The binder, an antibody Fv, covers one face of the sulfur carrier protein ThiS from Bacillaceae: the turn between its first two strands, the loop after a helix, and the last strand with its glycine-rich tail. All structures and binding outcomes here are computed predictions, not measurements.

Target sequence: MQVKINGEQTEVPDSIQYVSDLTKHLGIDQKTIVVEKNAEILERENHGESVVSAGDSYEIVTFVGGG

Starting design: VH: EVQLVESGGGLVQPGGSLRLSCAASGFSFTVFGMNWVRQAPGKGLEWVGEIEVRPLGYTTHYAESVKGRFTISRDDSKNSLYLQMNSLKTEDTAVYYCAREPQTAPGGGGDPVRDNPWGQGTTVTVSS VL: DIVMTQTPLSLSVTPGQPASISCKSSQSLLDSYGDNLLNWVLQKPGQSPQRLIYEASNRFSGVPDRFSGSGSGTDFTLKISRVEAEDVGVYYCMQTLDLWTFGQGTKLEIK

Structure prediction before any mutation:
Amino acid sequence: MQVKINGEQTEVPDSIQYVSDLTKHLGIDQKTIVVEKNAEILERENHGESVVSAGDSYEIVTFVGGG
Amino acid sequence: EVQLVESGGGLVQPGGSLRLSCAASGFSFTVFGMNWVRQAPGKGLEWVGEIEVRPLGYTTHYAESVKGRFTISRDDSKNSLYLQMNSLKTEDTAVYYCAREPQTAPGGGGDPVRDNPWGQGTTVTVSS
Amino acid sequence: DIVMTQTPLSLSVTPGQPASISCKSSQSLLDSYGDNLLNWVLQKPGQSPQRLIYEASNRFSGVPDRFSGSGSGTDFTLKISRVEAEDVGVYYCMQTLDLWTFGQGTKLEIK
Repeated sequence: MQVKINGEQTEVPDSIQYVSDLTKHLGIDQKTIVVEKNAEILERENHGESVVSAGDSYEIVTFVGGG
Repeated sequence: EVQLVESGGGLVQPGGSLRLSCAASGFSFTVFGMNWVRQAPGKGLEWVGEIEVRPLGYTTHYAESVKGRFTISRDDSKNSLYLQMNSLKTEDTAVYYCAREPQTAPGGGGDPVRDNPWGQGTTVTVSS
Repeated sequence: DIVMTQTPLSLSVTPGQPASISCKSSQSLLDSYGDNLLNWVLQKPGQSPQRLIYEASNRFSGVPDRFSGSGSGTDFTLKISRVEAEDVGVYYCMQTLDLWTFGQGTKLEIK
């Protein structure tokens, strides 16, 4: 399925169901991150239950350490 | 699987300009900050600068030694990082490497992008 | 800038003997999760730098277990329990907490 990540159309496996699956696929599931899904901030505690759909738009910021 | 390939190095006179490129593959380029590092002949490693991701406005930071002369940019649609070098000095002679922002995980987890290698580098020689 | 200081700058070791390299930072490298954002990098002769240790003590895949990192906050150590000929090169510590900085490097040679 196609989703937009940081402004770029990105093909991701159809097996991805939740935002936590998406962040794992991107290699950032164990980092301090901020996820904005369709212009709304998605709290980390909700990543495991928020559904990824074709056409979704994500803005993702990854932080290194105590920034 | 993670690959970073630098290109664009060469011989240039002091005061000249050169543009370096870094082609990235094997990871999701758009979600990582990117860095340039250089190494002068027989010297240690020196950080040159960084560029952040699009949601942070592609903000750049530079080492004092290059500030005002070097410009970092990125093209997320091409998975490419660039270094524009102006007003080159003999002191800028070095091998230039691009590098991805390191992975850090809560509680000291592994490297989720698995390999975080540096590229082979591209050589810039500034000589009169 | 966070200043990174390595000692010694040069080390000559008999094969099979241990080696130890110190790295000190001008400020703590602990992040908000309690992880030390200190890496060790090896540059073998004629090669690009390669990573050895991340977060002070974790080996990258393929790094022999004779390499170990330790320390926290501002004081860090890389140890090689039994130096081999392939270990020659220059070792750098580097911090990634705030705008990368590197130690001066420690050249390891076999005597």

Binder residues are marked HC (heavy chain) or LC (light chain), and unmarked residues belong to the target. Numbering is sequential along each chain.

Round 1 tests HC Val31→Leu + HC Pro55→Ala + LC Tyr33→Leu on the starting design, which is the first template, or best design so far. HC Val31 forms a backbone hydrogen bond with Thr62, HC Pro55 rests against Asn6, Glu59 and Val61, and LC Tyr33 contacts and hydrogen-bonds to Thr32. The result is predicted to be a far looser binder and is set aside. No reliable pose emerges, so the loss cannot be traced to one mutation.

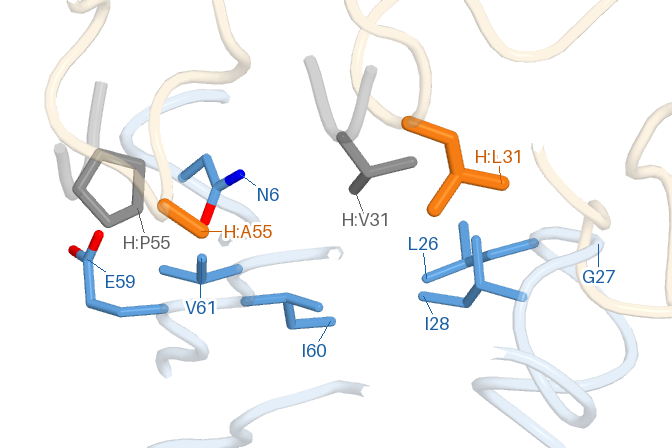
HC Val31→Leu + HC Pro55→Ala laid onto the template's pose near Asn6, Ile28, Glu59 and Val61, with old side chains gray, new ones orange and target residues blue. Here and below, any dashes link polar atoms that lie close in one sampled model; the description keeps to bonds found in a majority of the models.

Round 2 makes HC Pro55→Val alone, replacing the CDR-H2 ring that meets Asn6, Glu59 and Val61. The modelled complex appears less stable, and the template stands. The variant cannot be placed with confidence, but proline probably both fits this spot and restrains the loop.

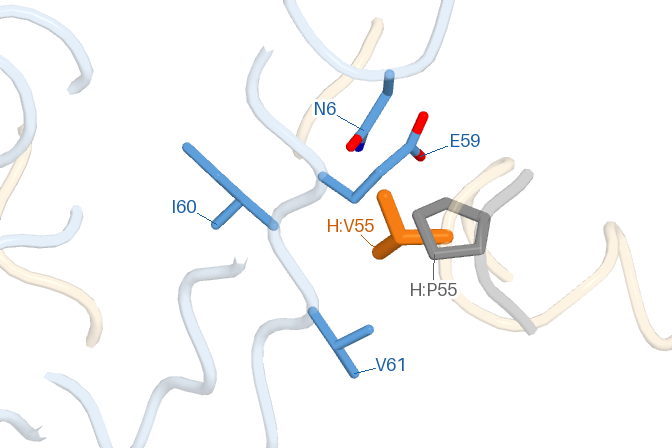
HC Pro55→Val laid onto the template's pose beside Asn6, Glu59 and Val61.

Round 3 introduces HC Leu56→Trp, where the leucine lies against Val61. The variant is predicted to associate less readily and is dropped. Its pose is uncertain, though the indole may be too bulky for this site on the last strand.

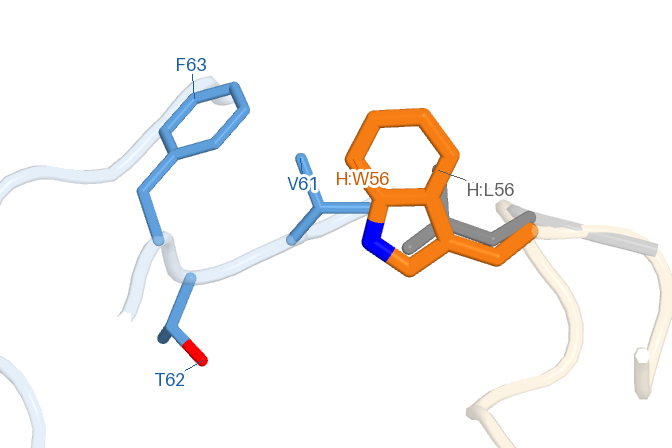
HC Leu56→Trp with Val61, Thr62 and Phe63.

Round 4 combines HC Pro102→Phe + LC Tyr33→Val. The CDR-H3 proline grazes Val64, and the CDR-L1 tyrosine hydrogen-bonds to Thr32. The prediction is an improvement, and the variant becomes the template. HC Phe102 makes no steady contact, LC Val33 only brushes Thr32, and HC Pro106 leaves Gln30, so the contacts do not explain the gain.

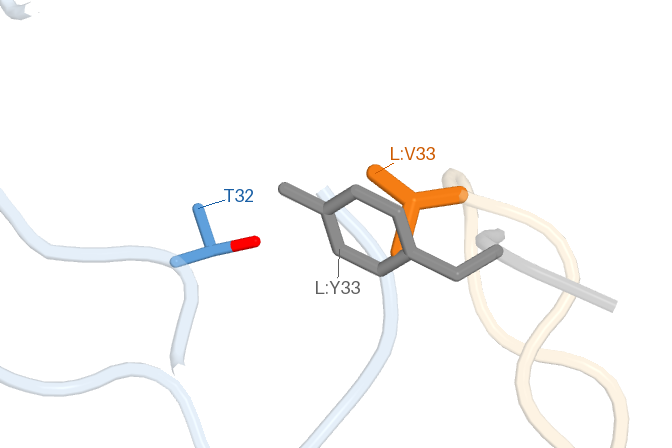
LC Tyr33→Val beside Thr32.

Round 5 evaluates HC Gln103→Lys + HC Gly109→Glu + LC Asp31→Gln. In the template, HC Gln103 skims Lys31 and Val64, HC Gly109 skims Lys24 and His25, and LC Asp31 has no steady partner. The resulting binder is computed to be looser and is not kept. The pose shifts: HC Lys103 forms a backbone hydrogen bond with Lys31, LC Gln31 bonds to the Val64 backbone and meets Gly65, and HC Glu109 stays free. Adding a positive charge and removing a negative one near the target's Lys31 may outweigh the new bonds.

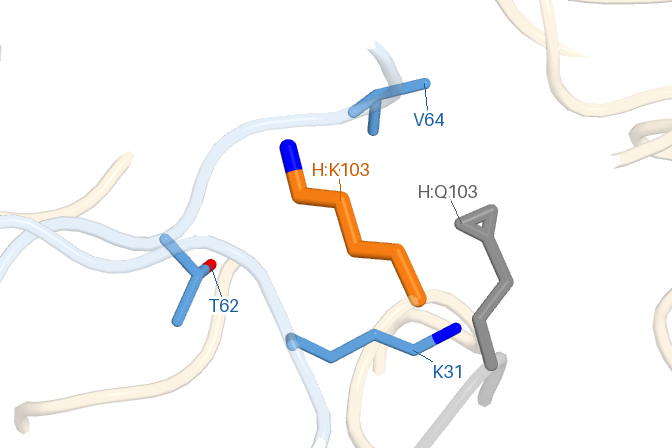
HC Gln103→Lys with Lys31, Thr62 and Val64.

Round 6 makes HC Leu56→Ile at the contact with Val61. Carrying it, the modelled complex appears about as stable as the template, which is retained. Isoleucine still covers Val61, although HC Glu101 loses Val64. An aliphatic side chain of the same size seems to serve equally well.

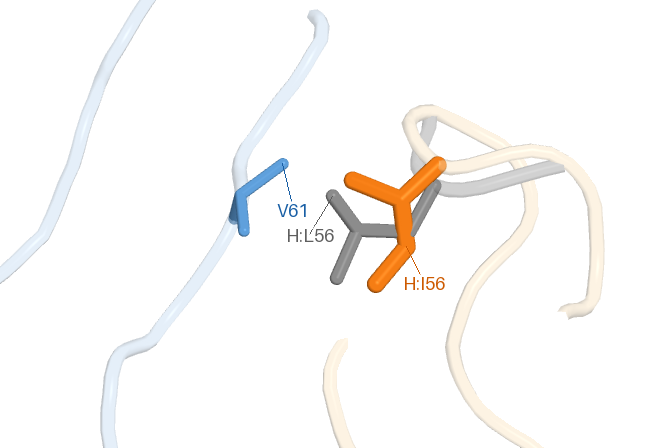
HC Leu56→Ile beside Val61.

Round 7 brings HC Ser28→Thr + HC Ala105→Gly + LC Val33→Tyr, at residues in marginal contact with Leu26, Gln30 and Thr32, respectively. The variant is predicted to associate far more readily and becomes the template. HC Thr28 now presses on Leu26, and the restored LC Tyr33 lies along Lys31 and hydrogen-bonds to its backbone. HC Gly105 has no steady contact, but nearby HC Gln103 gains Ile28. The added methyl group and aromatic ring plausibly bury more surface, though the three contributions cannot be separated.

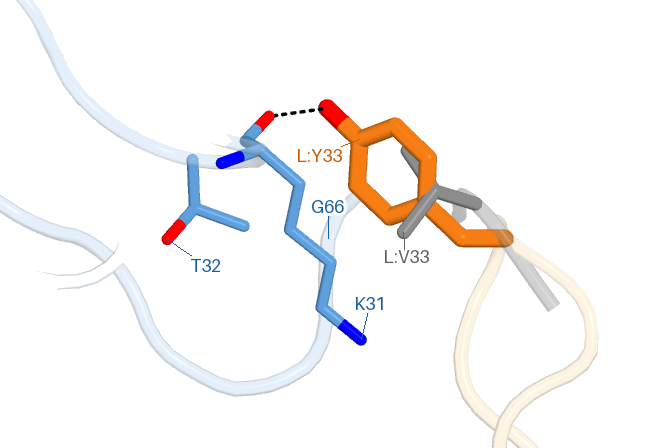
LC Val33→Tyr with Lys31, Thr32 and Gly66.

Round 8 pairs HC Val31→Ile + HC Arg114→Asp. The valine sits on Ile28, while the arginine has no steady target contact. This amounts to a large predicted setback, and the template stays. HC Ile31 reaches both Leu26 and Ile28, and HC Asp114 remains unengaged, but HC Phe32 and HC Gln103 lose Ile28 and LC Asp31 loses a salt bridge to Lys31. The larger side chain may crowd its neighbours, or the charge reversal may reshape CDR-H3.

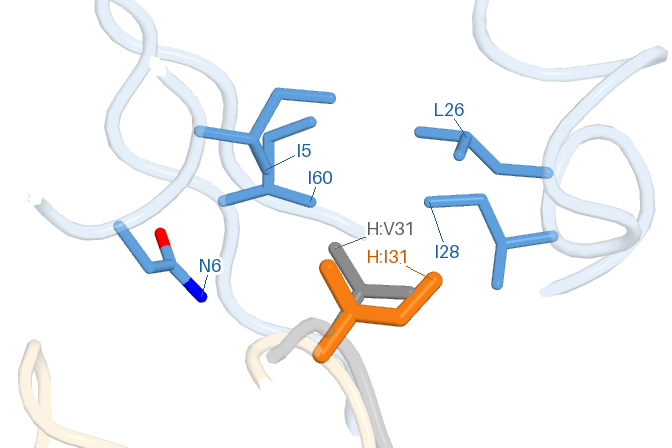
HC Val31→Ile among Ile5, Leu26, Ile28 and Ile60.

Round 9 tests HC Thr28→Leu + HC Arg54→Leu + HC Pro55→Val. The threonine contacts Leu26, the arginine bonds to the Asn6 backbone and pairs with Glu59, and the proline meets Asn6, Glu59 and Val61. The result is expected to be a far looser binder and is discarded. No dependable pose is found. Leucine cannot supply the arginine's salt bridge, which may compound the cost of HC Pro55→Val seen in round 2.

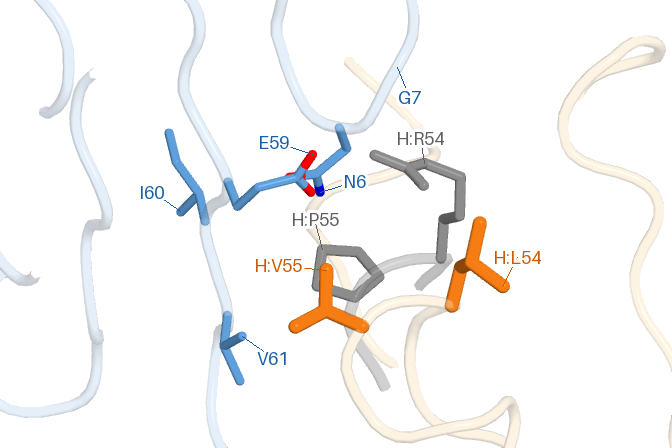
HC Arg54→Leu + HC Pro55→Val near Asn6, Glu59 and Val61.

Round 10 makes LC Leu97→Tyr in CDR-L3, where the leucine rests on Gly65. With this mutation the modelled complex appears more stable, and it becomes the template. LC Tyr97 lies against Gly66, and their backbones share a hydrogen bond. A flat ring probably suits the glycine tail, where no side chains shield the peptide surface.

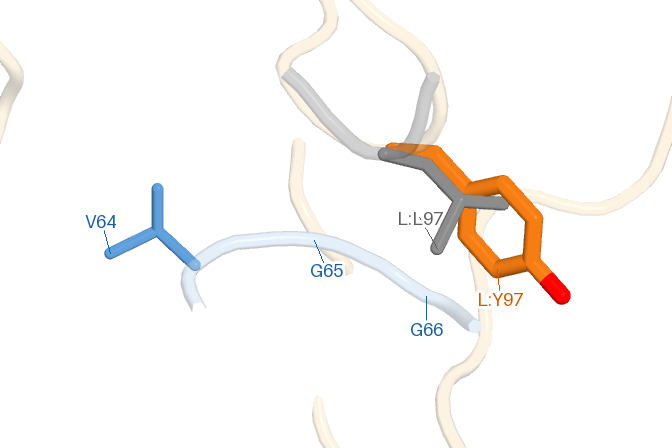
LC Leu97→Tyr with Val64, Gly65 and Gly66.

Round 11 introduces HC Leu56→Asp + HC Phe102→Pro + HC Thr104→Ser. The leucine covers Val61 and Phe63, the phenylalanine grazes Val64, and the threonine has a backbone hydrogen bond with Gln30. The variant is predicted to associate less readily and is dropped. HC Ser104 bonds to the backbones of Gly27 and Gln30, but HC Asp56 hardly reaches Val61 and HC Pro102 has no steady contact. HC Gln103 also loses its bond to Thr62, and LC Asp31 its bridge to Lys31. A carboxylate facing a hydrophobic patch is one likely cost.

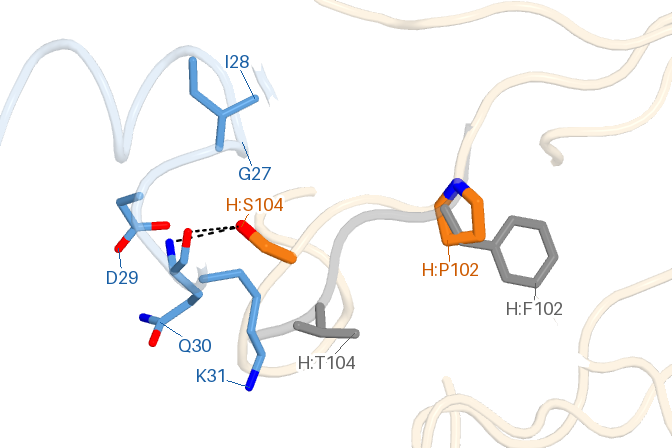
HC Phe102→Pro + HC Thr104→Ser with the target loop from Gly27 to Lys31.

Round 12 combines HC Pro55→Thr + HC Glu101→Lys + HC Gly105→Leu. The proline sits against Asn6, Glu59 and Val61, the glutamate touches Val64, and the glycine has no steady partner. In sum, the prediction is a large setback, leaving the template unchanged. HC Thr55 hydrogen-bonds to Asn6 and Glu59, but the pose shifts, HC Leu56 loses Phe63, and neither HC Lys101 nor HC Leu105 engages the target. The new polar bonds apparently fail to repay the disturbed fit.

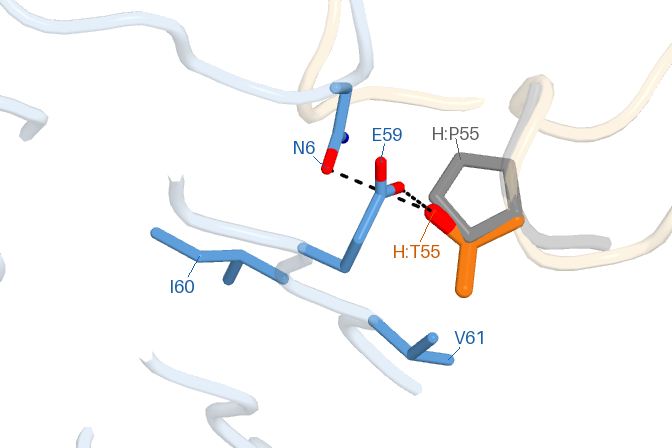
HC Pro55→Thr with Asn6, Glu59 and Val61.

Round 13 evaluates LC Glu55→Ile, at a CDR-L2 residue that forms a salt bridge with Lys31. The resulting binder is predicted to be about as tight as the template, which is kept. The isoleucine makes no steady contact. This bridge seems dispensable, perhaps because LC Asp31 and LC Asp35 pair with the same lysine.

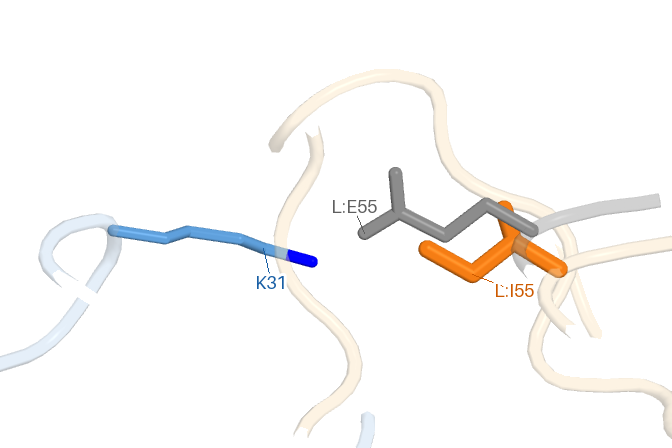
LC Glu55→Ile beside Lys31.

Round 14 pairs HC Phe32→Val + HC Thr104→Asn. The phenylalanine leans on Ile28, and the threonine has its backbone hydrogen bond with Gln30. Carrying both, the modelled complex appears less stable, and neither is kept. HC Asn104 now touches Lys31, HC Val32 falls short of the target, and HC Val31 loses Leu26 and Ile28. The aromatic ring may be what seats CDR-H1 on this hydrophobic patch.

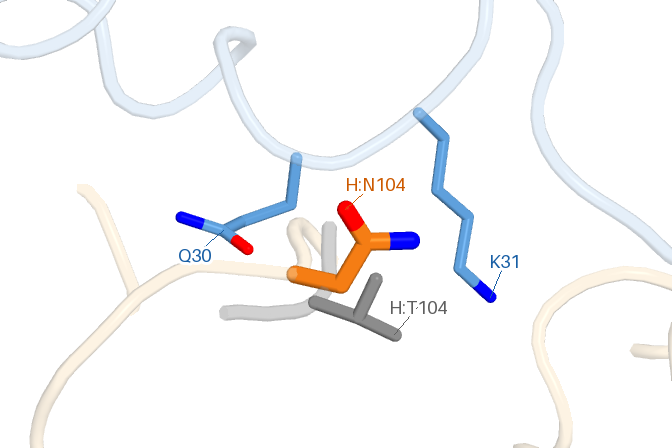
HC Thr104→Asn with Gln30 and Lys31.

Round 15 brings HC Thr28→Ser + HC Thr30→Gly + LC Tyr33→Asp. HC Thr28 contacts Leu26, HC Thr30 hydrogen-bonds to Ile5 and Asn6 and touches Glu8, and LC Tyr33 covers Lys31 and Thr32. The variant is predicted to associate far less readily and is set aside. HC Gly30 keeps only the backbone bond to Asn6, while HC Ser28 and LC Asp33 merely brush their partners. Contacts elsewhere with Leu26, Thr62 and Phe63 also vanish, suggesting that the three smaller side chains together loosen the wider interface.

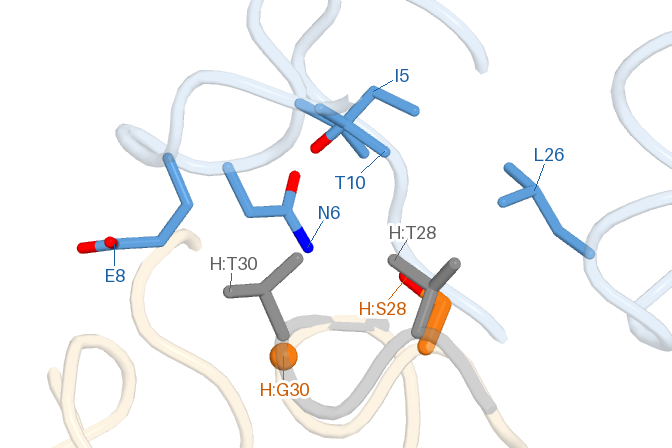
HC Thr28→Ser + HC Thr30→Gly near Ile5, Asn6, Glu8 and Leu26.

The best design overall is the template from round 10, which is predicted to bind far better than the start and has a confidently modelled interface. It differs from the start by HC Ser28→Thr + HC Pro102→Phe + HC Ala105→Gly + LC Leu97→Tyr.

Final design: VH: EVQLVESGGGLVQPGGSLRLSCAASGFTFTVFGMNWVRQAPGKGLEWVGEIEVRPLGYTTHYAESVKGRFTISRDDSKNSLYLQMNSLKTEDTAVYYCAREFQTGPGGGGDPVRDNPWGQGTTVTVSS VL: DIVMTQTPLSLSVTPGQPASISCKSSQSLLDSYGDNLLNWVLQKPGQSPQRLIYEASNRFSGVPDRFSGSGSGTDFTLKISRVEAEDVGVYYCMQTYDLWTFGQGTKLEIK

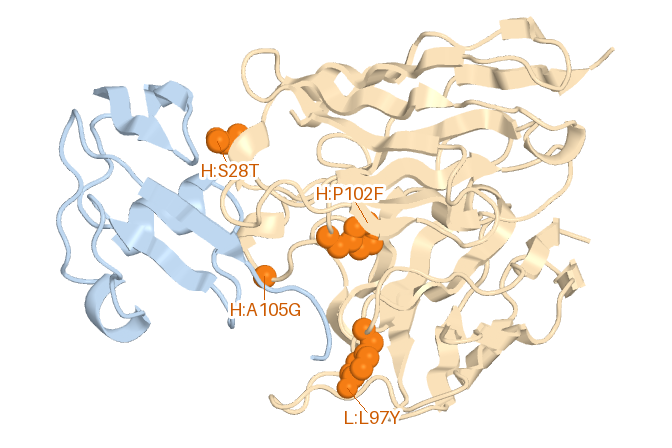
The whole final complex, with the target pale blue, the binder pale orange and the side chains that differ from the start as orange spheres.

The predictions favor a binder that fits two hydrophobic patches closely and borders them with polar contacts. Leu26 and Ile28 take the small branched HC Thr28 and HC Val31 and the aromatic HC Phe32. Val61 and Phe63 take the rigid HC Pro55 and a medium aliphatic side chain at HC position 56. Around these patches, HC Thr30 bonds to Ile5 and Asn6, HC Arg54 pairs with Glu59, and HC Gln103 and HC Thr104 hold Gln30. The target's Lys31 is met by LC Tyr33 and several acidic residues, of which LC Glu55 can be spared, and the glycine tail prefers tyrosine to leucine at LC position 97.

Single mutations support the preferences at HC positions 55 and 56 and LC position 97, and the tolerance at LC position 55; the rest are inferred from contacts and combined mutations. The predictions disfavor replacing HC Pro55, placing bulk or negative charge at HC position 56, trimming the contacting side chains of CDR-H1, and adding lysine at HC position 101 or 103. They also give little reward to new hydrogen bonds that come at the cost of the existing fit.